# Fitting a helical minibinder to a DUF3343 protein

A phenylalanine on a β-strand offers the one aromatic ring in a binding site otherwise built from aliphatic and polar side chains. It belongs to the target, a DUF3343 domain-containing protein from Eubacteriales Family XIII. Incertae Sedis, which was paired here with a 64-residue minibinder. Nothing was measured at the bench: both the structures and the effects of the mutations came from computational prediction.

Target sequence (possibly one domain of the protein): MSRANLEDSFFAMVFSCTTDTIETERTMQKNFKTMIIPTPREISKSCGFAIRFSDVDEEALVQSARGLEVPHALYRLSAKDEGGMRTARLIEDVS

Starting binder: ESELEEILKRFLESVKKQNGEDKEITKEEFEEFKDWFNEKAGAGDETALKLLAEMEAAIEAILA

In silico complex, binder last:
Amino acid sequence: MSRANLEDSFFAMVFSCTTDTIETERTMQKNFKTMIIPTPREISKSCGFAIRFSDVDEEALVQSARGLEVPHALYRLSAKDEGGMRTARLIEDVS
Amino acid sequence: ESELEEILKRFLESVKKQNGEDKEITKEEFEEFKDWFNEKAGAGDETALKLLAEMEAAIEAILA
Repeated sequence: MSRANLEDSFFAMVFSCTTDTIETERTMQKNFKTMIIPTPREISKSCGFAIRFSDVDEEALVQSARGLEVPHALYRLSAKDEGGMRTARLIEDVS
Repeated sequence: ESELEEILKRFLESVKKQNGEDKEITKEEFEEFKDWFNEKAGAGDETALKLLAEMEAAIEAILA
């Protein structure tokens, strides 16, 4: 077992419903390293599950996400601070 | 199938696929998933109870 990655930060994509999360993860796993995770508590908007993206360039992820037809929001989650909290930076909100 | 079953299926596929890569699933990520299912199981959700047992067995086999 190893730690999550060389960076403690990651990207999370969130959706309004669980079905969209599942279907989008199935599609995007073809080109990206994905994992379904419980939605980080630092993100207040969404259903209970999100897609974590690892080892990805932000620009590439954003361009691919713009091809999606489902409403979604993409966030960057910072590394955890001393209190175990992350900062969630909104990259795009596509309603 | 229920959405929870598909969520677990997708999660476990990712864990198996990414095992041994530079960015492996951490103990923390497993515990966060388990906490979510435990919360639902504590509320008496029978589907969550079943899935929790399946998740624990599958993760043990993957990490063994």

That ring was the target's Phe49, and in the starting model it met the binder's Leu4, Ile7, Phe33 and Trp36. The binder's first helix ran past a target helix carrying Thr18, Ile22, Glu25, Arg26 and Gln29, and reached a strand at Thr34, Met35 and Ile36. Its second helix covered the target's Ile37 and Pro38 and formed salt bridges with Arg52 and Lys80.

A script chose the mutations. Each variant was made from the best design so far, called the template, and compared with it.

## 1. p.Val15Pro

With proline in place of Val15 in the first helix, the binder was predicted to bind far more weakly. Valine had only grazed the target's Met35, yet the variant could not be placed on the target with confidence. The likely damage was to the binder itself, since proline lacks the backbone NH needed for hydrogen bonding this far into a helix.

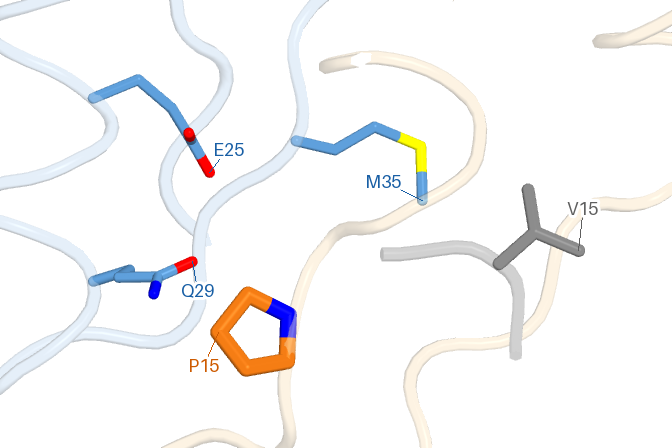
The p.Val15Pro variant laid onto the template's pose, with the old side chain in gray, the new one in orange and target residues Glu25, Gln29 and Met35 in blue. Throughout, dashed lines are the polar contacts of just the one model drawn; only those that persist from model to model count as bonds in the text.

## 2. p.Gln18Tyr

Replacing Gln18, late in the first helix, with tyrosine left predicted binding about the same, and the mutation was not kept. Glutamine had rested against the target's Lys33 and hydrogen-bonded to the backbone of Thr34. Tyrosine retained only the Lys33 contact, suggesting that the hydrogen bond was worth little.

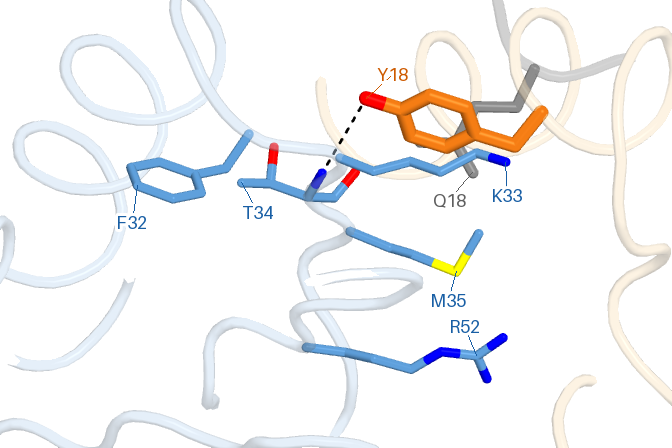
Binder mutation p.Gln18Tyr with target residues Phe32, Lys33, Thr34, Met35 and Arg52.

## 3. p.Glu29Thr

The variant with threonine for Glu29, in the second helix, was predicted to bind far more tightly and became the template. Glutamate had formed a salt bridge with the target's Arg52, whereas threonine settled against Met35 and Ile37. A short, uncharged side chain with a methyl group probably suited that hydrophobic strand surface better than a carboxylate, which is costly to take out of water.

Other contacts changed too and may have contributed. The binder's Arg10 now lay against the target's Glu25, its Ile25 met Arg52, and its Lys17 hydrogen-bonded to the backbone of Gln29. Binder residues Ser14 and Gln18 gave up their hydrogen bonds to the target's Thr34 backbone.

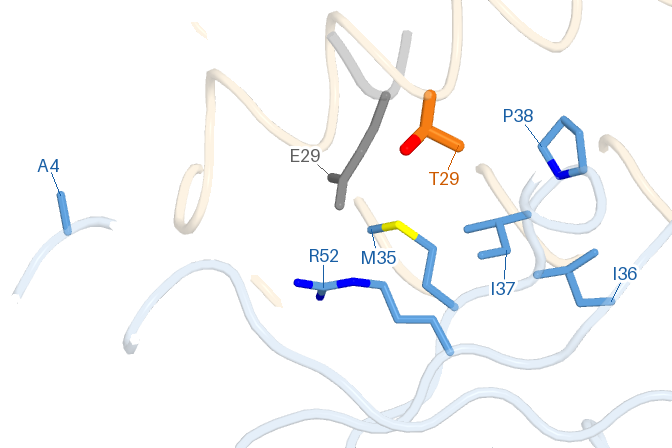
Binder mutation p.Glu29Thr with target residues including Met35, Ile37 and Arg52.

## 4. p.Ile7Asn

Asparagine at position 7 of the first helix gave a design expected to bind much more weakly. Ile7 had nestled among the target's Thr18, Ile22, Ile36 and Phe49, where helix and strands meet, and without it no reliable binding arrangement emerged. Asparagine is not much smaller, so its polar amide was presumably a poor match for these largely nonpolar surroundings.

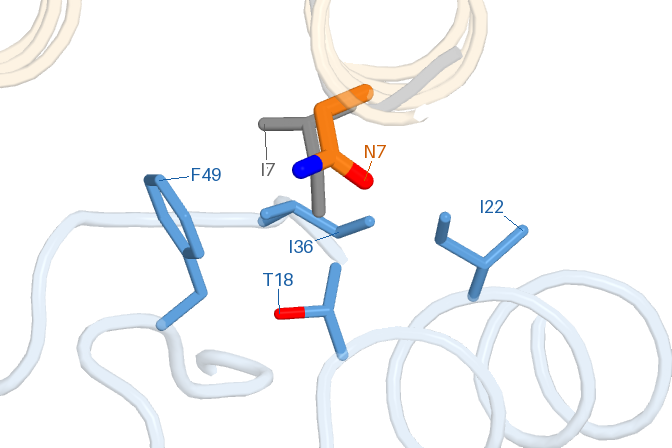
The p.Ile7Asn variant laid onto the template's pose, with target residues Thr18, Ile22, Ile36 and Phe49.

## 5. p.Trp36Phe

Exchanging the second helix's Trp36 for phenylalanine made little difference to predicted binding, so tryptophan stayed. Either ring leaned on the target's Phe49. In this template, the smaller aromatic appeared able to do the same job.

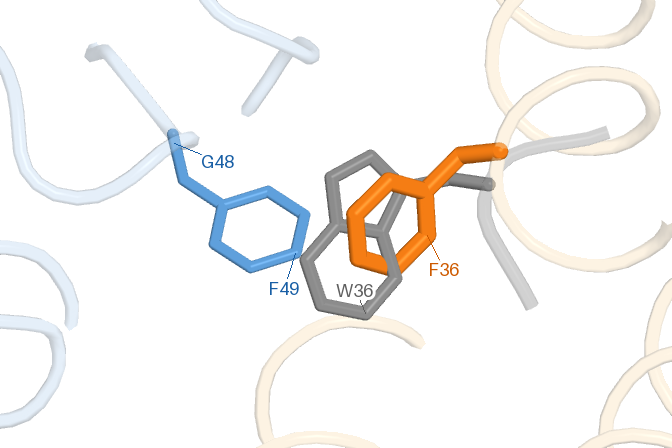
Binder mutation p.Trp36Phe beside target residues Gly48 and Phe49.

## 6. p.Phe33Tyr

Tyrosine in place of Phe33, in the second helix, was predicted to bind about as tightly as the template and was not adopted. Phenylalanine had covered the target's Ile36, Ile37, Pro38 and Phe49. Tyrosine preserved most of that, but traded the nonpolar contact with Ile36 for a hydrogen bond to its backbone. The hydroxyl thus found a partner, perhaps just repaying the cost of leaving water.

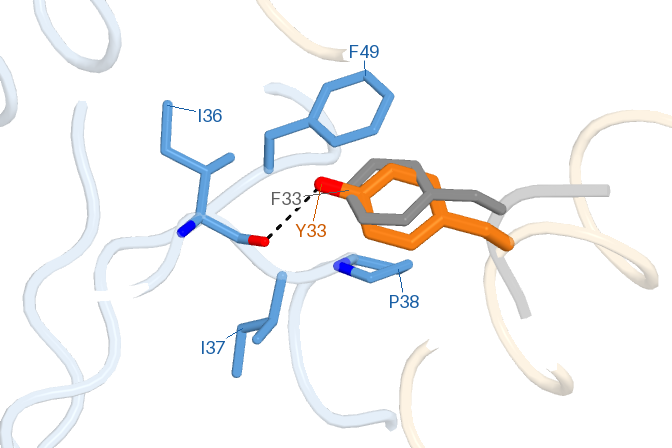
Binder mutation p.Phe33Tyr with target residues Ile36, Ile37, Pro38 and Phe49.

## 7. p.Glu6Ile

Modelled binding held roughly steady when Glu6, in the first helix, became isoleucine. Both side chains touched the target's Ile22, but isoleucine could not keep the salt bridge to Arg26. Farther along, the binder's Gln18 recovered its hydrogen bond to the target's Thr34 backbone. The salt bridge seemed either dispensable or compensated for, and the template kept its glutamate.

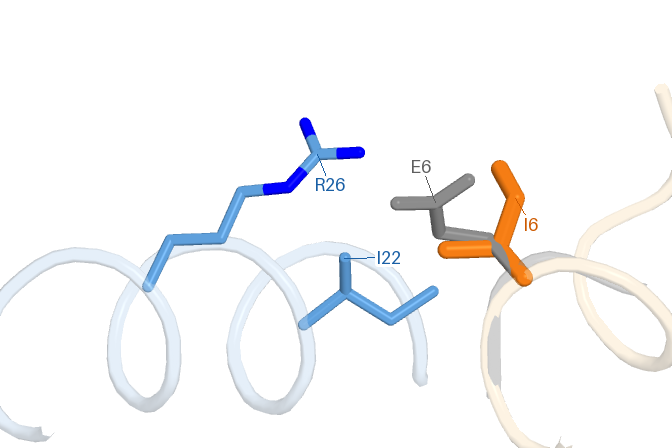
Binder mutation p.Glu6Ile beside target residues Ile22 and Arg26.

## 8. p.Glu3Pro

With proline in place of Glu3, at the start of the first helix, the binder was predicted to bind far more tightly. This variant, carrying both Pro3 and Thr29, became the template. Glutamate had touched the target's Thr18 and hydrogen-bonded to Thr19, while proline kept only the Thr18 contact.

No new contact explained the gain. One possibility is that the rigid ring steadied the start of the helix while presenting a compact nonpolar surface to the target. In a helix's first turn, unlike at position 15, the backbone NH has no helical hydrogen bond to make, so proline can fit comfortably.

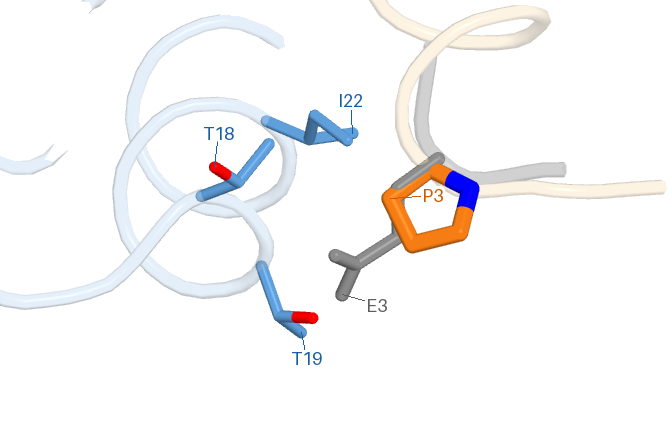
Binder mutation p.Glu3Pro with target residues Thr18, Thr19 and Ile22.

## 9. p.Lys17Arg

Swapping Lys17 for arginine in the first helix left the expected affinity essentially unchanged, and lysine remained. It had hydrogen-bonded to both the backbone and side chain of the target's Gln29. Arginine instead lay against Gln29, formed a salt bridge with Glu25 and hydrogen-bonded to Thr34. This polar patch apparently offered comparable ways to accommodate a long, positive side chain.

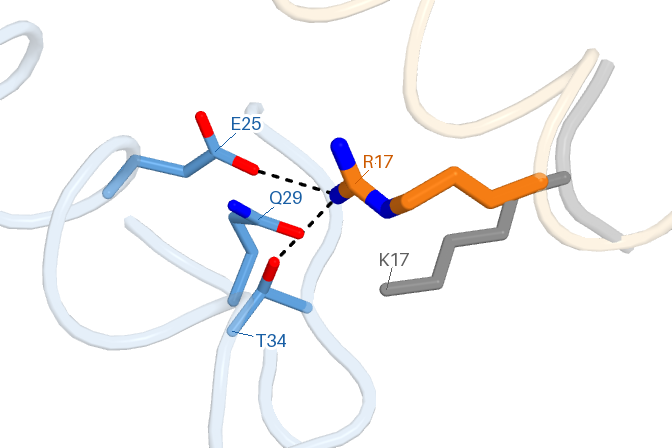
Binder mutation p.Lys17Arg with target residues Glu25, Gln29 and Thr34.

## 10. p.Leu4Asp

The variant with aspartate for Leu4, early in the first helix, was predicted to bind far more weakly. Leucine had sat against the target's Phe49, but aspartate found no lasting partner. The binder shifted, its Arg10 no longer lay against the target's Glu25, and its Lys17 lost the hydrogen bond to the Gln29 backbone. A short, charged group was probably unable to replace leucine's hydrophobic cover for the ring.

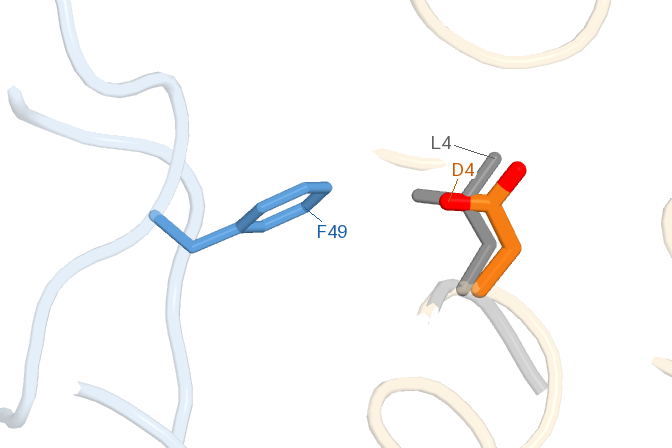
Binder mutation p.Leu4Asp with the target's Phe49.

## 11. p.Trp36Phe

Phenylalanine was tried again at position 36 of the second helix, and this time the design was predicted to bind much more weakly. As in variant 5, both rings met the target's Phe49, so the contacts did not account for the difference. The templates differed only at position 3. The result may reflect dependence on that background or variability in the prediction, and either would be a reason to retest a seemingly neutral mutation.

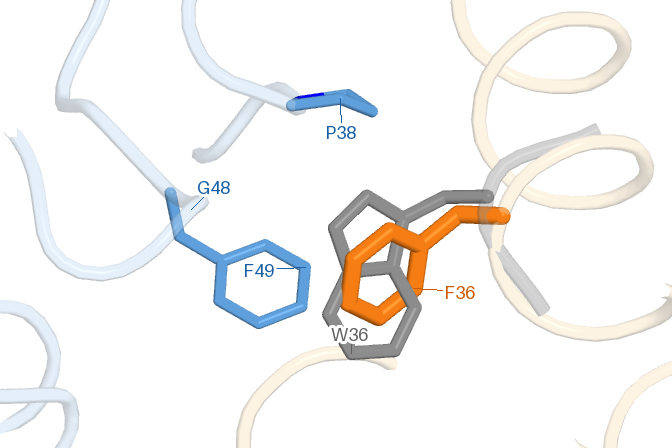
Binder mutation p.Trp36Phe with target residues Pro38, Gly48 and Phe49.

## 12. p.Ile25Val

Shortening Ile25 to valine, early in the second helix, had no clear effect on computed binding and was not carried forward. Both branched side chains rested on the target's Arg52, so isoleucine's extra carbon seemed to add little.

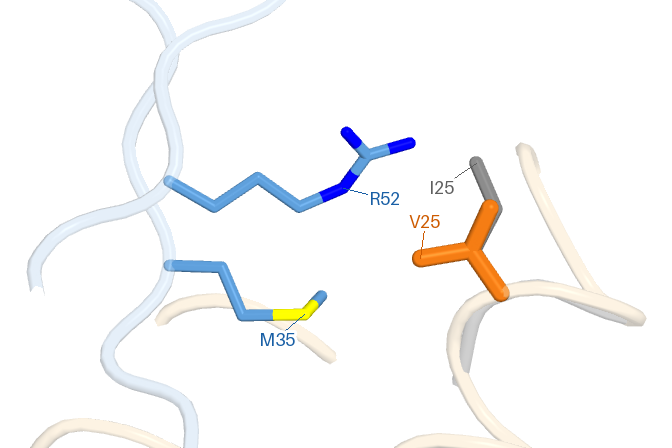
Binder mutation p.Ile25Val with target residues Met35 and Arg52.

## 13. p.Phe33Ser

When serine replaced Phe33 in the second helix, the binder was expected to bind far more weakly. The ring had spanned the target's Ile36, Ile37, Pro38 and Phe49, whereas serine only brushed Pro38 and Thr39.

The binder also moved. Its Ile7 reached the target's Thr21 and its Phe11 reached Ile36 and Phe49, but its Leu4 left Phe49 and its Arg10 no longer lay against Glu25 or Ile36. Given that tyrosine had been tolerated, the likely problem was the loss of a large ring that helped seat the binder.

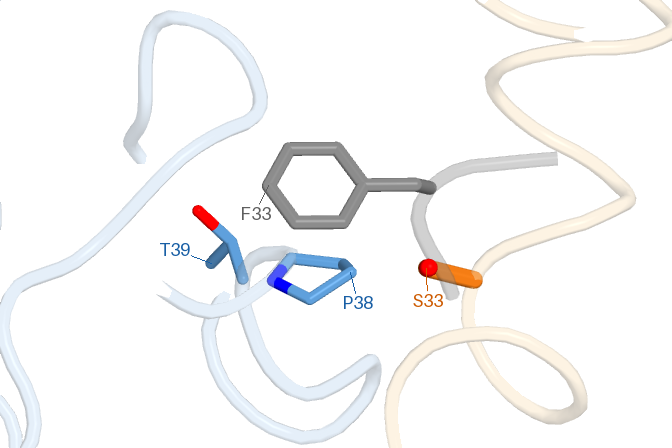
Mutation p.Phe33Ser, with the old binder laid onto the new pose beside target residues Pro38 and Thr39.

## 14. p.Glu32Asp

Aspartate for Glu32 in the second helix gave about the same predicted affinity, leaving the template as it was. Each acid touched the target's Pro38. With charge and contact preserved, side-chain length appeared to matter little.

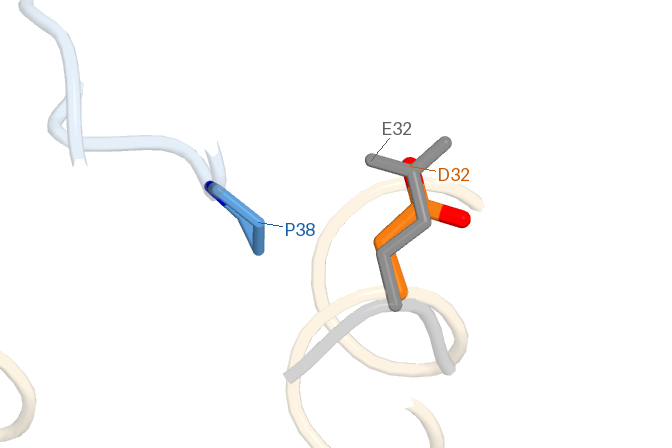
Binder mutation p.Glu32Asp beside the target's Pro38.

## 15. p.Ser14Phe

Enlarging Ser14 to phenylalanine in the first helix produced a variant predicted to bind much more weakly. Serine had touched the target's Met35, and the ring reached Thr34 as well. The binder's Arg10 gained a hydrogen bond to the target's Gln29, and its Glu28 gained a salt bridge to Arg86.

However, the binder's Lys17 lost its hydrogen bonds to Gln29, and Arg10 stopped lying against Glu25. The bulky ring, about a helical turn from each of these binder residues, may have disturbed an arrangement worth more than the new contacts.

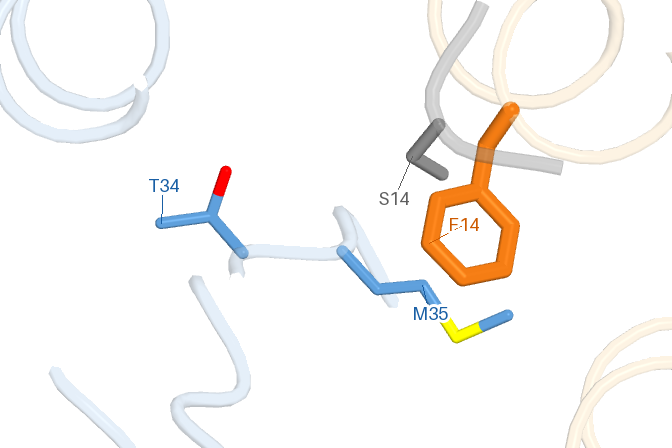
Binder mutation p.Ser14Phe with target residues Thr34 and Met35.

## 16. p.Pro3Thr

With threonine replacing Pro3 at the start of the first helix, the design was predicted to bind far more weakly. Proline had rested on the target's Thr18, while threonine merely skimmed Ile22. Since both glutamate and uncharged threonine fell well short of proline, the gain in variant 8 probably came from the ring's shape or rigidity more than from removing a charge.

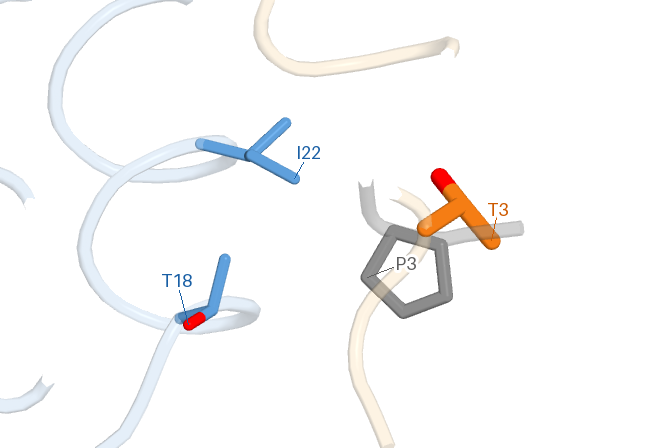
Binder mutation p.Pro3Thr with target residues Thr18 and Ile22.

## 17. p.Phe11Trp

Tryptophan for Phe11, midway along the first helix, yielded a binder expected to bind much more weakly. Both rings contacted the target's Met35. The binder's Ser14 regained its hydrogen bond to the target's Thr34 backbone, but its Lys17 lost the bond to the Gln29 backbone and its Glu21 lost a salt bridge to Lys33. The larger ring may have nudged this end of the binder out of its best fit.

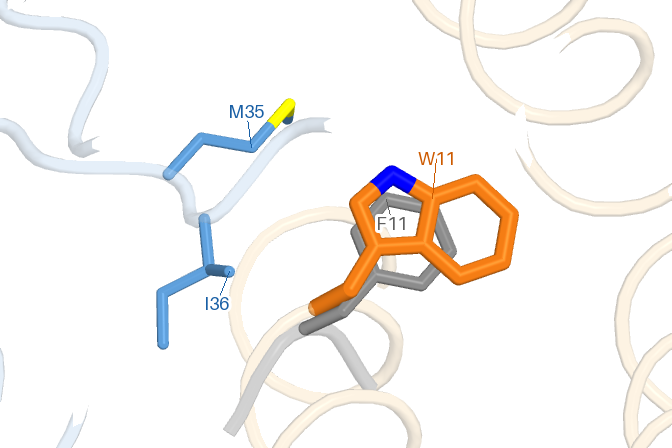
Binder mutation p.Phe11Trp with target residues Met35 and Ile36.

## The final design

The best design was variant 8, which combined p.Glu29Thr and p.Glu3Pro. It was predicted to bind far more tightly than the starting binder, and its interface was modelled with confidence.

Final binder: ESPLEEILKRFLESVKKQNGEDKEITKETFEEFKDWFNEKAGAGDETALKLLAEMEAAIEAILA

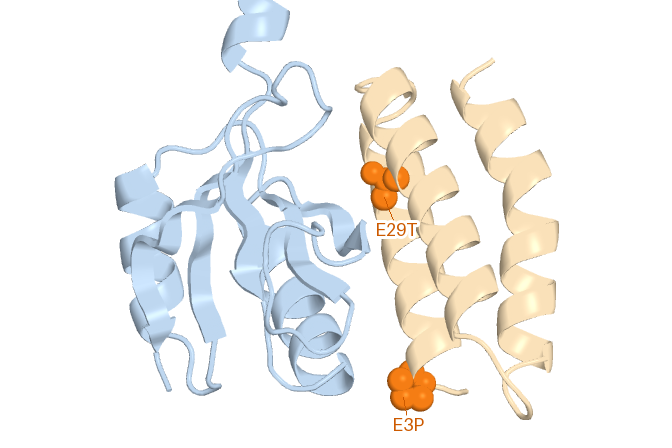
The final complex, with the target in pale blue, the binder in pale orange and the side chains changed by p.Glu3Pro and p.Glu29Thr as orange spheres.

## What this target wants from a binder

The predictions favored hydrophobic cover for the target's Phe49 and the strand from Met35 to Pro38. On the binder, that meant aliphatic Leu4 and Ile7, phenylalanine or tyrosine at position 33, and compact, uncharged threonine at 29. Tryptophan was the safer ring at 36, and proline was the best residue tried at 3, against the target's Thr18.

The rim was more forgiving. Binder position 17 accepted lysine or arginine near the target's Gln29, and positions 6, 18, 25 and 32 each tolerated the substitution tried. An extra hydrogen bond or salt bridge was no guarantee of tighter predicted binding.

The predictions argued against small polar or charged residues at binder positions 4, 7 and 33, against proline within the helix at 15, and against extra bulk at 11 and 14, where phenylalanine and serine already met the target's Met35.